# RecX minibinder: changes from R4H to E58R

Target: regulatory protein RecX from Spirochaetota (possibly one domain of it), sequence MKIISIIPLKRGYSTIMDENGSMYRLSNKVISENNIDIGEIDRDIFLNIYHKAREKELLVLTSHYIERKERSEKQLTAYLLRKGFDHEEIKGILSKLKEKKFVDDDRYIREFIDHYKNTKLCSRFFTEQKILEKVGREKKDLCRQLIEENYSEDEELDVAKKLIEKKEITEVEEIHKMLASKGFSFKTIISITKNSKSNDYFV

Binder: the starting minibinder, and so the first parent sequence, DERRRLMYKLMQIFIFLYELPDENDPEVKILRRILDVVIDAFNAGDSNAKVYVDNLQELVDRFKEERERRR

The two are predicted to dock like this:
């Protein structure tokens, strides 16, 4: 291929144009390090440099994004699409990141459950729905499995008790209504209201 | 937090080692193997993971310095 122009862009990038009008955005550092200049270059050599440079840029952006916060695969994919990478580029890198557990939806879901159970005081059902928003509905079976392993029905009962105490609700009808509206299981609601004798804290 | 900082360091080392053009270099192969062992220990929750990561970072920093001098 023949490179006919190298045009500077913002933030240390340039556009390289070949004789066929194809355009390739590369950092000035990559251009300098690989001695890319106007003139003839082997097409396979140039494309290898270009694709490797895009892969590195994608990995560097990913490293900064996951350093700030735990991220799901869905969140990372959406971020990288906004940065101008295509699905095939992202899919290839995501495979590598998952192999090393730099991105891990199992870990993401476990940490999400812990936070929603212990801090947000959410029901098992609403916790599951919130997770599916973050990881995608194709992860439904994994999410269900991890809920069963890390958020038991007995734990949901304890969460409901903490929520009632925090809200300072004592009327049995209002307790039932609040828990039902927040997606607590029928078993949980019955267990709390079943102890509604006159001297019980949760009438 | 500390775990996320360690993971970030490991990812930076991974990016550096796996983008090198000399994938058949014995020194690069050894460093990549050490990286994989440290990643496995970190993912397993090994209480010494920080020490392993810091030691690996030192080895990689020395390798970078030596590589720069040979240029």
């Amino acid at each position: 291929m023949k490179i006919i122009s190298i045009i500077p862009l913002k933030r240390g990038y340039s556009t390289i144009m070949d004789e066929n009008g194809s355009m390739y955005r590369l950092s000035n550092k990559v251009i300098s390090e690989n001695n890319i200049d106007i003139g003839e270059i082997d097409r396979d050599i140039f494309l290898n440099i270009y694709h490797k440079a895009r892969e590195k840029e994608l990995l560097v952006l990913t490293s900064h994004y996951i350093e700030r916060k735990e991220r799901s695969e869905k969140q990372l994919t959406a971020y990288l699409l906004r940065k101008g990478f295509d699905h095939e580029e992202i899919k290839g890198i995501l495979s590598k990141l998952k192999e090393k557990k730099f991105v891990d939806d199992d870990r993401y879901i476990r940490e999400f459950i812990d936070h929603y159970k212990n801090t947000k005081l959410c029901s098992r059902f609403f916790t599951e729905q919130k997770i599916l928003e973050k990881v995608g509905r194709e992860k439904k079976d994994l999410c269900r499995q991890l809920i069963e392993e890390n958020y038991s029905e007995d734990e949901e009962l304890d969460v409901a008790k903490k929520l009632i105490e925090k809200k300072e609700i004592t009327e049995v009808e209002e307790i039932h209504k609040m828990l039902a509206s927040k997606g607590f299981s029928f078993k949980t609601i019955i267990s709390i209201t079943k102890n509604s004798k006159s001297n019980d804290y949760f009438v | 937090d500390e775990r996320r900082r360690l993971m970030y360091k490991l990812m930076q080392i991974f990016i550096f080692l796996y983008e090198l053009p000399d994938e058949n270099d014995p020194e690069v192969k050894i460093l990549r193997r050490i990286l994989d062992v440290v990643i496995d220990a970190f993912n397993a929750g090994d209480s010494n993971a920080k020490v392993y990561v810091d030691n690996l970072q030192e080895l990689v920093d020395r390798f970078k310095e030596e590589r720069e001098r040979r240029r």

Every structure and every binding outcome below comes from computation; none has been measured.

## R4H

Position 4 lies near the start of the binder's helix 1. What happens if its long, charged arginine becomes the smaller histidine?

Result: The variant is expected to be a weaker binder, so the parent sequence stays. In the parent, the binder's R4 hydrogen-bonds to the backbone of the target's E67 and packs against E67 and K69. H4 gives these up for a single hydrogen bond to the target's E70. A likely reason is size: histidine is shorter and covers less of this patch.

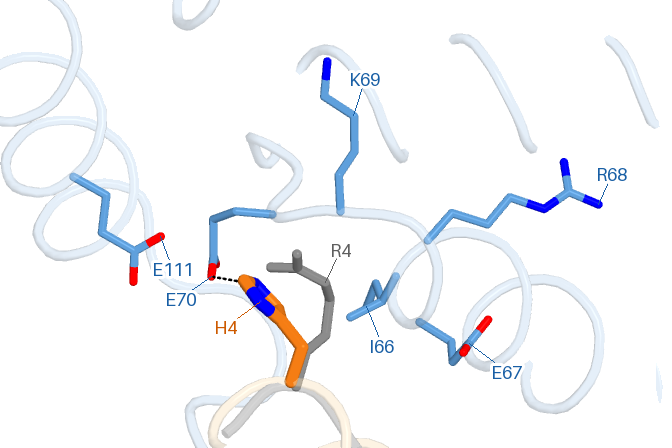
Close-up of R4H, with the old side chain in gray, the new one in orange and target residues I66, E67, R68, K69, E70 and E111 in blue. Dashes in these pictures mark polar contacts in a single prediction; the text goes by what most predictions agree on, which may be fewer bonds.

## R4Y and M11Y

Both changes are in helix 1 and both bring in tyrosine, replacing a charged side chain at 4 and a flexible, greasy one at 11. Does the pair help or hurt?

Result: A much weaker binder is expected, and neither change is kept. The parent's R4 holds the backbone of target E67, while its M11 packs among T62, S63, I66 and F102. For the variant, the model settles on no reliable placement, so there are no new contacts to compare. The loss can't be divided between the two changes.

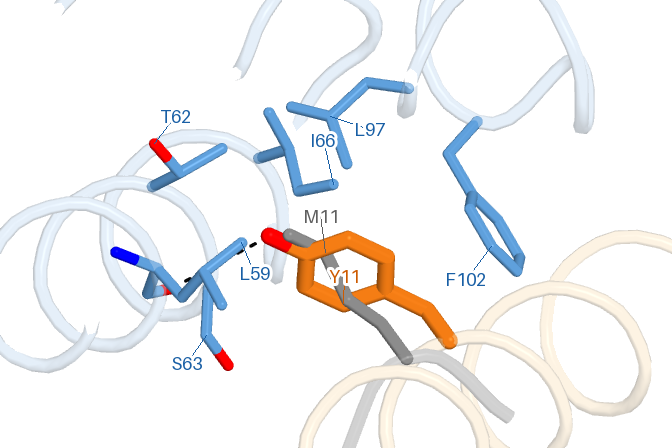
Close-up of M11Y, with target residues L59, T62, S63, I66, L97 and F102.

## R4E and D36W

Here arginine 4 in helix 1 turns into glutamate, reversing its charge, and aspartate 36 in helix 2 turns into tryptophan, swapping a small acid for a large aromatic. How does the variant compare?

Result: It is expected to be a far weaker binder, and the parent sequence is unchanged. Two charged contacts are at stake: R4 at the backbone of target E67, and D36 in a salt bridge with target K100. Again the variant has no trustworthy modelled position. Losing the negative charge at 36 removes the partner for K100, but this pair alone can't show which change matters more.

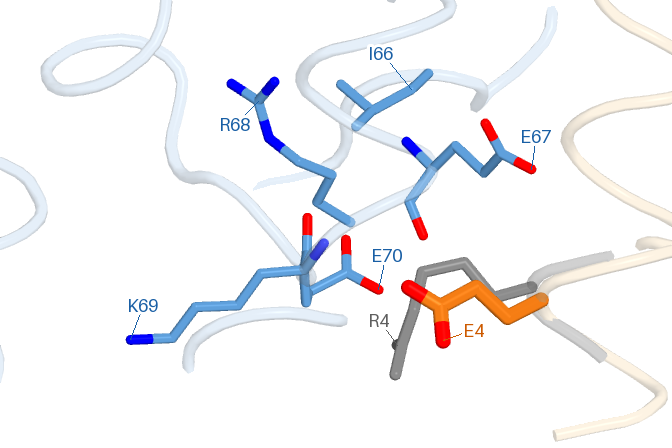
Close-up of R4E, the variant laid onto the earlier design's pose, with target residues I66, E67, R68, K69 and E70.

## P21R

Position 21 is in the loop after helix 1. What does a long, positively charged arginine do there in place of a compact proline?

Result: This variant is expected to be a much stronger binder, and it becomes the new parent sequence. P21 has no lasting contact with the target, whereas R21 forms a salt bridge with the target's E55. Next to it, the binder's D22 now forms one with the target's K52. Opposite charges meeting at a formerly idle position are the probable source of the gain.

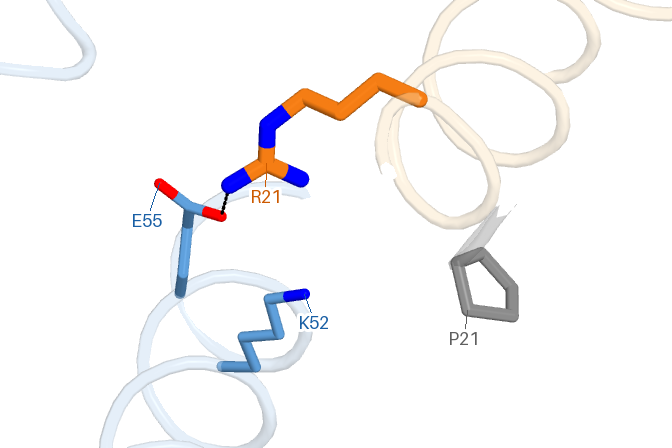
Close-up of P21R, the old binder laid onto the new pose, with target residues K52 and E55.

## E19I

Glutamate 19 sits near the end of helix 1. Can a greasy isoleucine, with no charge, take its place?

Result: No; the variant is expected to be a far weaker binder, and the parent with R21 carries on. E19 both packs against the target's K56 and forms a salt bridge with it. I19 keeps the packing but can't keep the salt bridge, and the one between D22 and target K52 disappears too. The missing negative charge beside a lysine probably accounts for much of the drop.

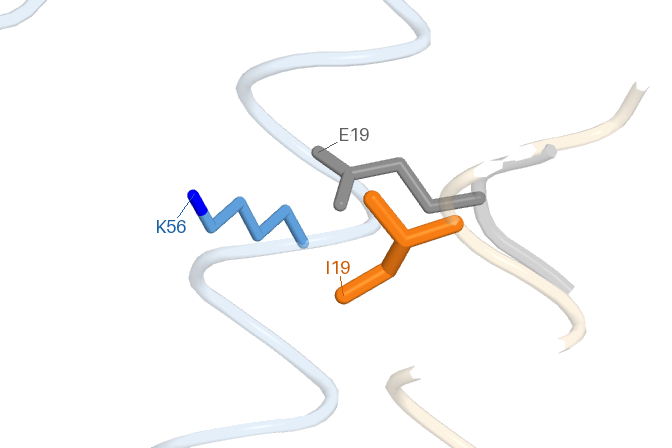
Close-up of E19I, with target residue K56.

## M7R and Y8M

Two neighbors in helix 1 change together: methionine 7 becomes a charged arginine, and tyrosine 8 becomes a flexible methionine. Is the pair an improvement?

Result: Yes, a stronger binder is expected, and both changes enter the parent sequence. R7 still packs on target F102 and now reaches R107, despite the like charge there. M8 trades Y8's contacts with S63 and H64 for packing on I66 and E67. Elsewhere, R4 hydrogen-bonds to the backbone of I66 and E67, and M11 touches L97. The benefit belongs to the pair, since neither change is isolated here.

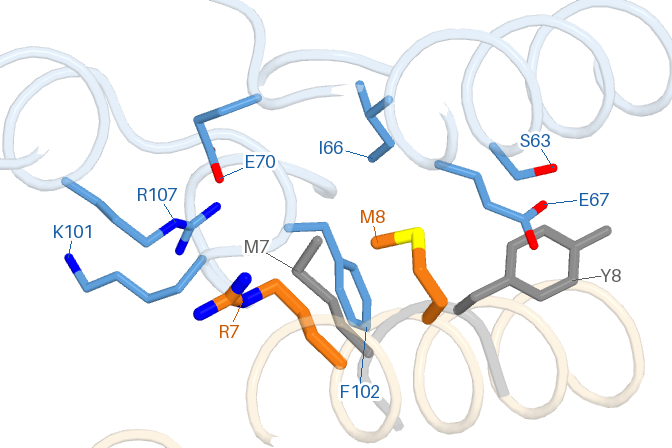
Close-up of M7R and Y8M, with target residues S63, I66, E67, E70, K101, F102 and R107.

## M11F

Methionine 11 is in the middle of helix 1. Does a rigid aromatic phenylalanine serve better than the flexible methionine?

Result: The two are expected to bind about equally well, and the parent keeps M11. That residue packs on the target's T62, S63, I66, L97 and F102; F11 keeps all of these and adds L59. Both side chains are large and nonpolar, which may be why the pocket accepts either. The additional contact brings no clear predicted benefit.

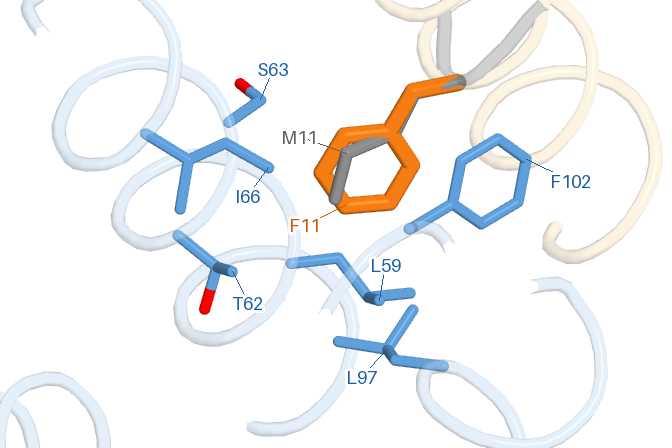
Close-up of M11F, with target residues L59, T62, S63, I66, L97 and F102.

## L10Q and N43W

Leucine 10 in helix 1 becomes polar glutamine, while asparagine 43 in helix 2 becomes bulky tryptophan. What does the combination do?

Result: It is expected to make a much weaker binder, so both changes are dropped. Q10 still packs on target F102, but W43 loses N43's hydrogen bond to the backbone of K100, packing on K101 and R107 instead. R4 also loses its backbone hydrogen bonds to I66 and E67. New contacts, including a salt bridge from R7 to target E70, don't make up for this. Tryptophan can't readily replace asparagine's polar contact, though L10Q may share the blame.

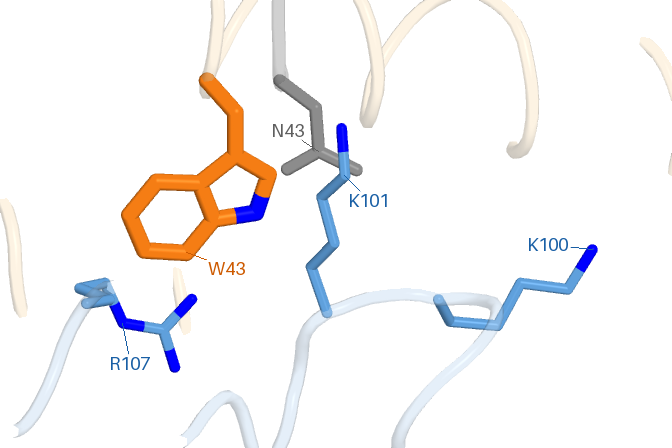
Close-up of N43W, with target residues K100, K101 and R107.

## I39L

Isoleucine 39 is in helix 2. Does leucine, a side chain of the same size and greasiness but a different shape, change anything?

Result: Hardly; predicted binding is about the same, and I39 remains in the parent sequence. Either residue packs on the target's K100 and F102. M11 loses its contact with L97, with no visible cost. The similar size and polarity of the two side chains fit this outcome.

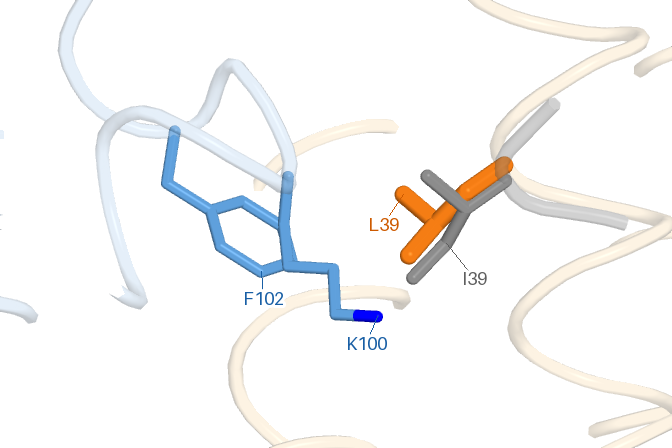
Close-up of I39L, with target residues K100 and F102.

## R7W

Arginine 7, in helix 1, gives way to tryptophan: a charge is lost and a broad aromatic surface gained. Is that a good trade?

Result: It is not expected to be, since the variant is predicted to bind far more weakly; R7 stays. Contacts at the position itself don't explain this, because W7 packs on the same target residues, F102 and R107, and even removes the like charge near R107. The losses are elsewhere: M11 from T62, Y18 from its hydrogen bond to E55, and N43 from the backbone of K100. The bulk of tryptophan may disturb how the binder sits.

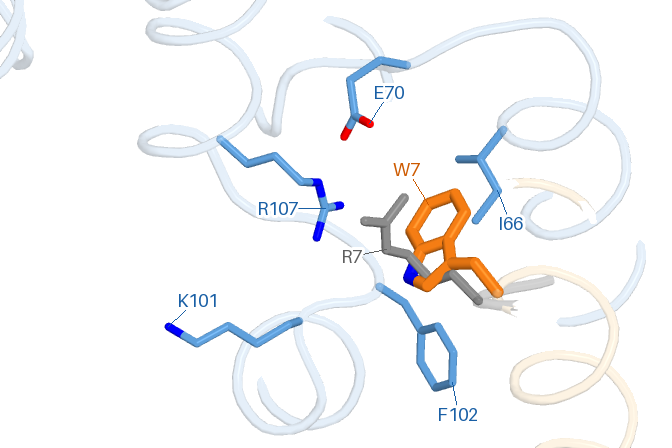
Close-up of R7W, with target residues I66, E70, K101, F102 and R107.

## M11F and V53T

Phenylalanine goes in at 11 once more, now together with threonine for valine 53 in helix 3. Does the second change add anything?

Result: Predicted binding is again about the same, and neither change is adopted. F11 keeps the target contacts of M11 and adds L59. At 53, neither valine nor threonine has a steady contact with the target, so a small shift in polarity there has little to act on.

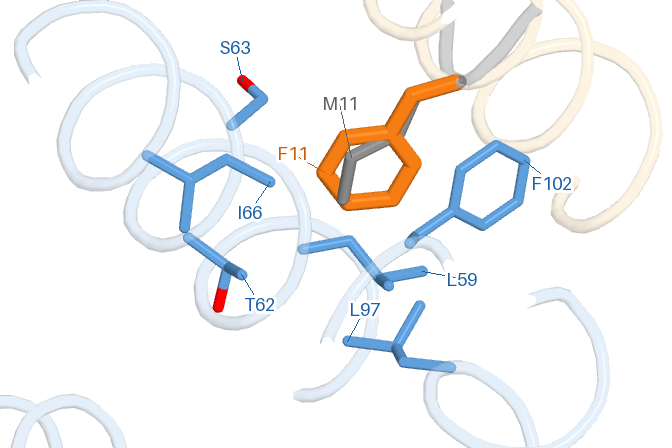
Close-up of M11F, with target residues L59, T62, S63, I66, L97 and F102.

## Y18H

Tyrosine 18 lies toward the end of helix 1. Can the smaller histidine stand in for it?

Result: It seems so: the variant is expected to bind about as well, though the parent retains Y18. H18 preserves the hydrogen bond to the target's E55 and the packing on K96, but loses the packing on E55 and L59. Both residues can form hydrogen bonds, and that shared ability may be what counts here.

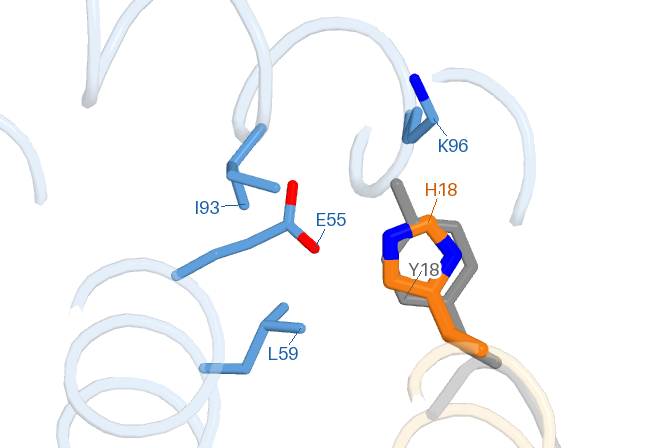
Close-up of Y18H, with target residues E55, L59, I93 and K96.

## E19K and I39H

Glutamate 19 in helix 1 becomes lysine, reversing its charge, and isoleucine 39 in helix 2 becomes the more polar histidine. Where does that leave the binder?

Result: Much weaker, according to the prediction, so the parent sequence stands. K19 packs on the target's K56 and L59 but loses the salt bridge, leaving two positive charges side by side. H39 keeps its packing on K100 and F102 and even gains a hydrogen bond to the backbone of K100. The charge reversal is the likelier culprit, but the two changes are not separated.

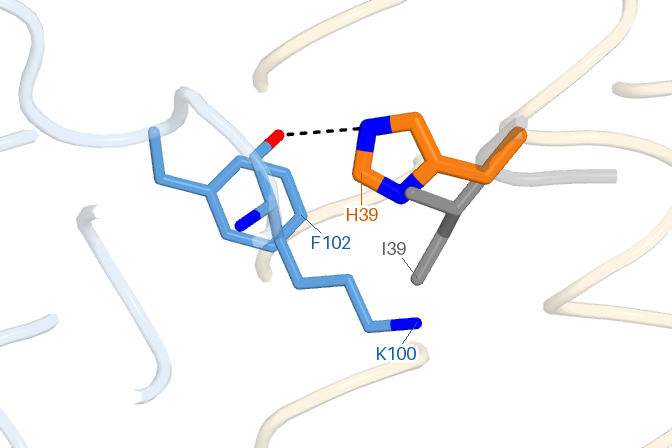
Close-up of I39H, with target residues K100 and F102.

## M11F and I39L

Two swaps of one greasy side chain for another are combined, one in helix 1 and one in helix 2. Do they add up to something?

Result: Apparently not, as the variant is expected to match the parent sequence, which stays in place. F11 adds target L59 to the contacts of M11, and L39 packs on K100 and F102 just as I39 does. Nonpolar character is preserved at both positions, consistent with the flat outcome.

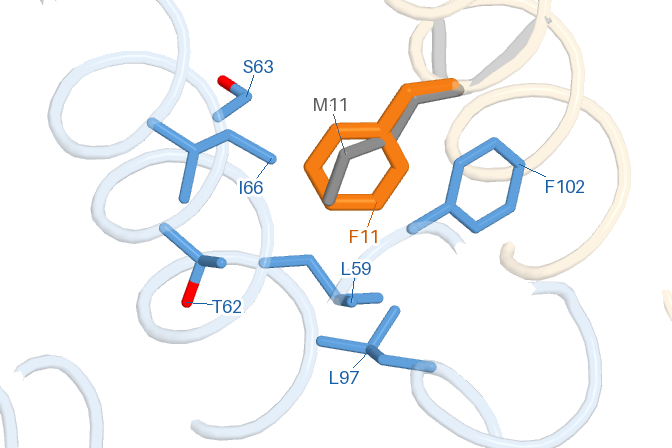
Close-up of M11F, with target residues L59, T62, S63, I66, L97 and F102.

## Y18H and I39L

Histidine at 18 in helix 1 is paired with leucine at 39 in helix 2. Can the binder absorb both?

Result: Yes, with predicted binding about unchanged, and the parent carries forward as it was. H18 keeps only the hydrogen bond to target E55, losing the packing on E55, L59 and K96. L39 holds K100 and F102. The packing around Y18 therefore looks less important than its polar contact.

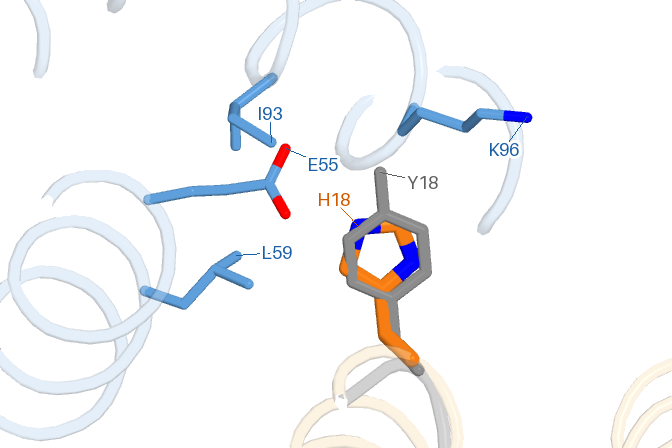
Close-up of Y18H, with target residues E55, L59, I93 and K96.

## Y18H and V51R

This time histidine 18 comes with a change in helix 3, where valine 51 becomes a long, charged arginine. Does the new charge matter?

Result: No difference is expected in binding, and the parent sequence is kept. H18 still hydrogen-bonds to target E55 and packs on K96. Neither V51 nor R51 has a steady contact with the target, so the added charge finds no partner there.

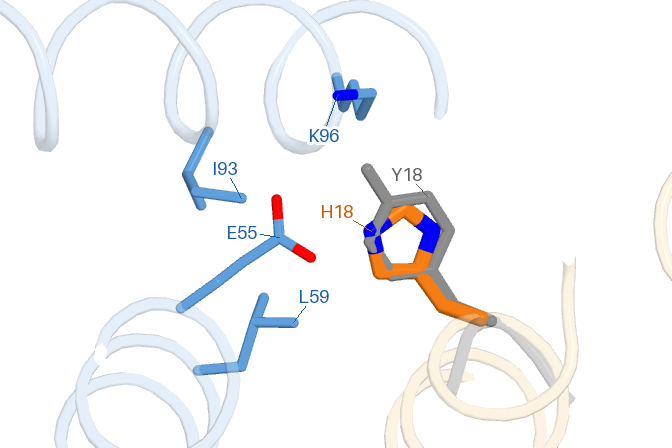
Close-up of Y18H, with target residues E55, L59, I93 and K96.

## R4E

Glutamate replaces arginine 4 in helix 1, this time with nothing else altered. What does the charge reversal do by itself?

Result: By itself it is expected to make a much weaker binder, and R4 stays. The arginine hydrogen-bonds to the backbone of target I66 and E67 and packs on K69; E4 has no steady target contact at all. A negative side chain close to the target's acidic E67 is probably unfavorable.

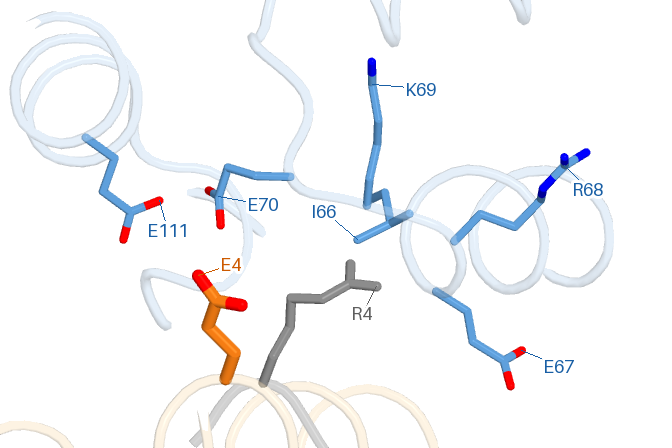
Close-up of R4E, with target residues I66, E67, R68, K69, E70 and E111.

## E58R

Glutamate 58 is in helix 3. Does turning it into arginine affect binding?

Result: The variant is expected to bind about as well as the parent, which remains unchanged. Neither E58 nor R58 touches the target steadily, so even a full charge reversal has no direct contact to alter.

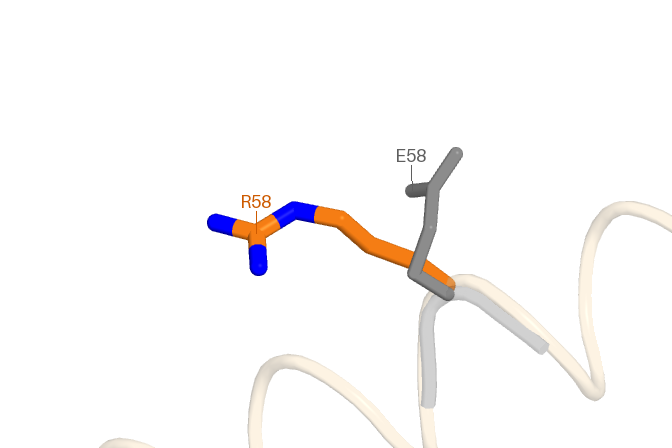
Close-up of E58R, with no target residue near enough to be drawn.

## The resulting design

The best sequence combines P21R, M7R and Y8M, and is predicted to bind much more strongly than the starting design: DERRRLRMKLMQIFIFLYELRDENDPEVKILRRILDVVIDAFNAGDSNAKVYVDNLQELVDRFKEERERRR

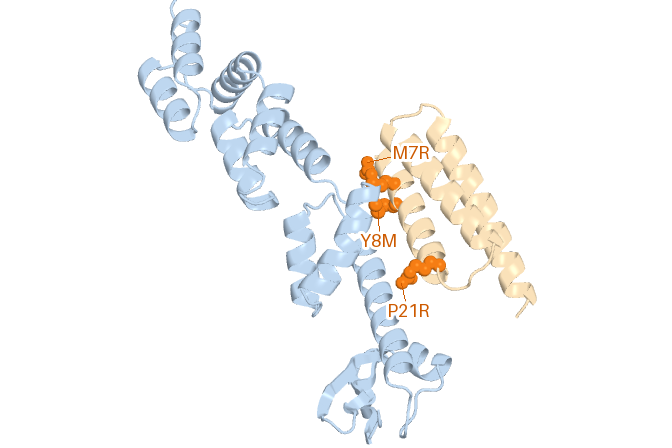
The whole final complex, with the target in pale blue, the binder in pale orange and the side chains that differ from the start as orange spheres.

## What this target wants from a binder

The predictions favor a helix 1 that combines a greasy center with well-placed charges. Position 4 needs arginine, for the backbone of I66 and E67: histidine is predicted to be worse and glutamate much worse. Position 19 needs a negative charge facing K56; isoleucine alone is costly. In the loop, arginine at 21 pairs with E55, while D22 can pair with K52.

Position 11 wants a large nonpolar side chain, and methionine or phenylalanine will do. Tyrosine there was tried only alongside a change at 4, so its effect is open. Position 18 accepts tyrosine or histidine, both of which hydrogen-bond to E55. Arginine at 7 and methionine at 8 work as a pair, and tryptophan at 7 is best avoided.

In helix 2, isoleucine and leucine serve equally at 39 against K100 and F102. Keeping D36 for K100, N43 for the backbone of K100 and L10 for F102 is sensible, but changes there were tested only in combinations, so their separate worth is uncertain. The changes at 51, 53 and 58 in helix 3, away from any steady contact, bring no predicted gain.

Above all, avoid removing or reversing a charge that already has a partner, and don't assume that a bulkier side chain or an extra contact means stronger binding.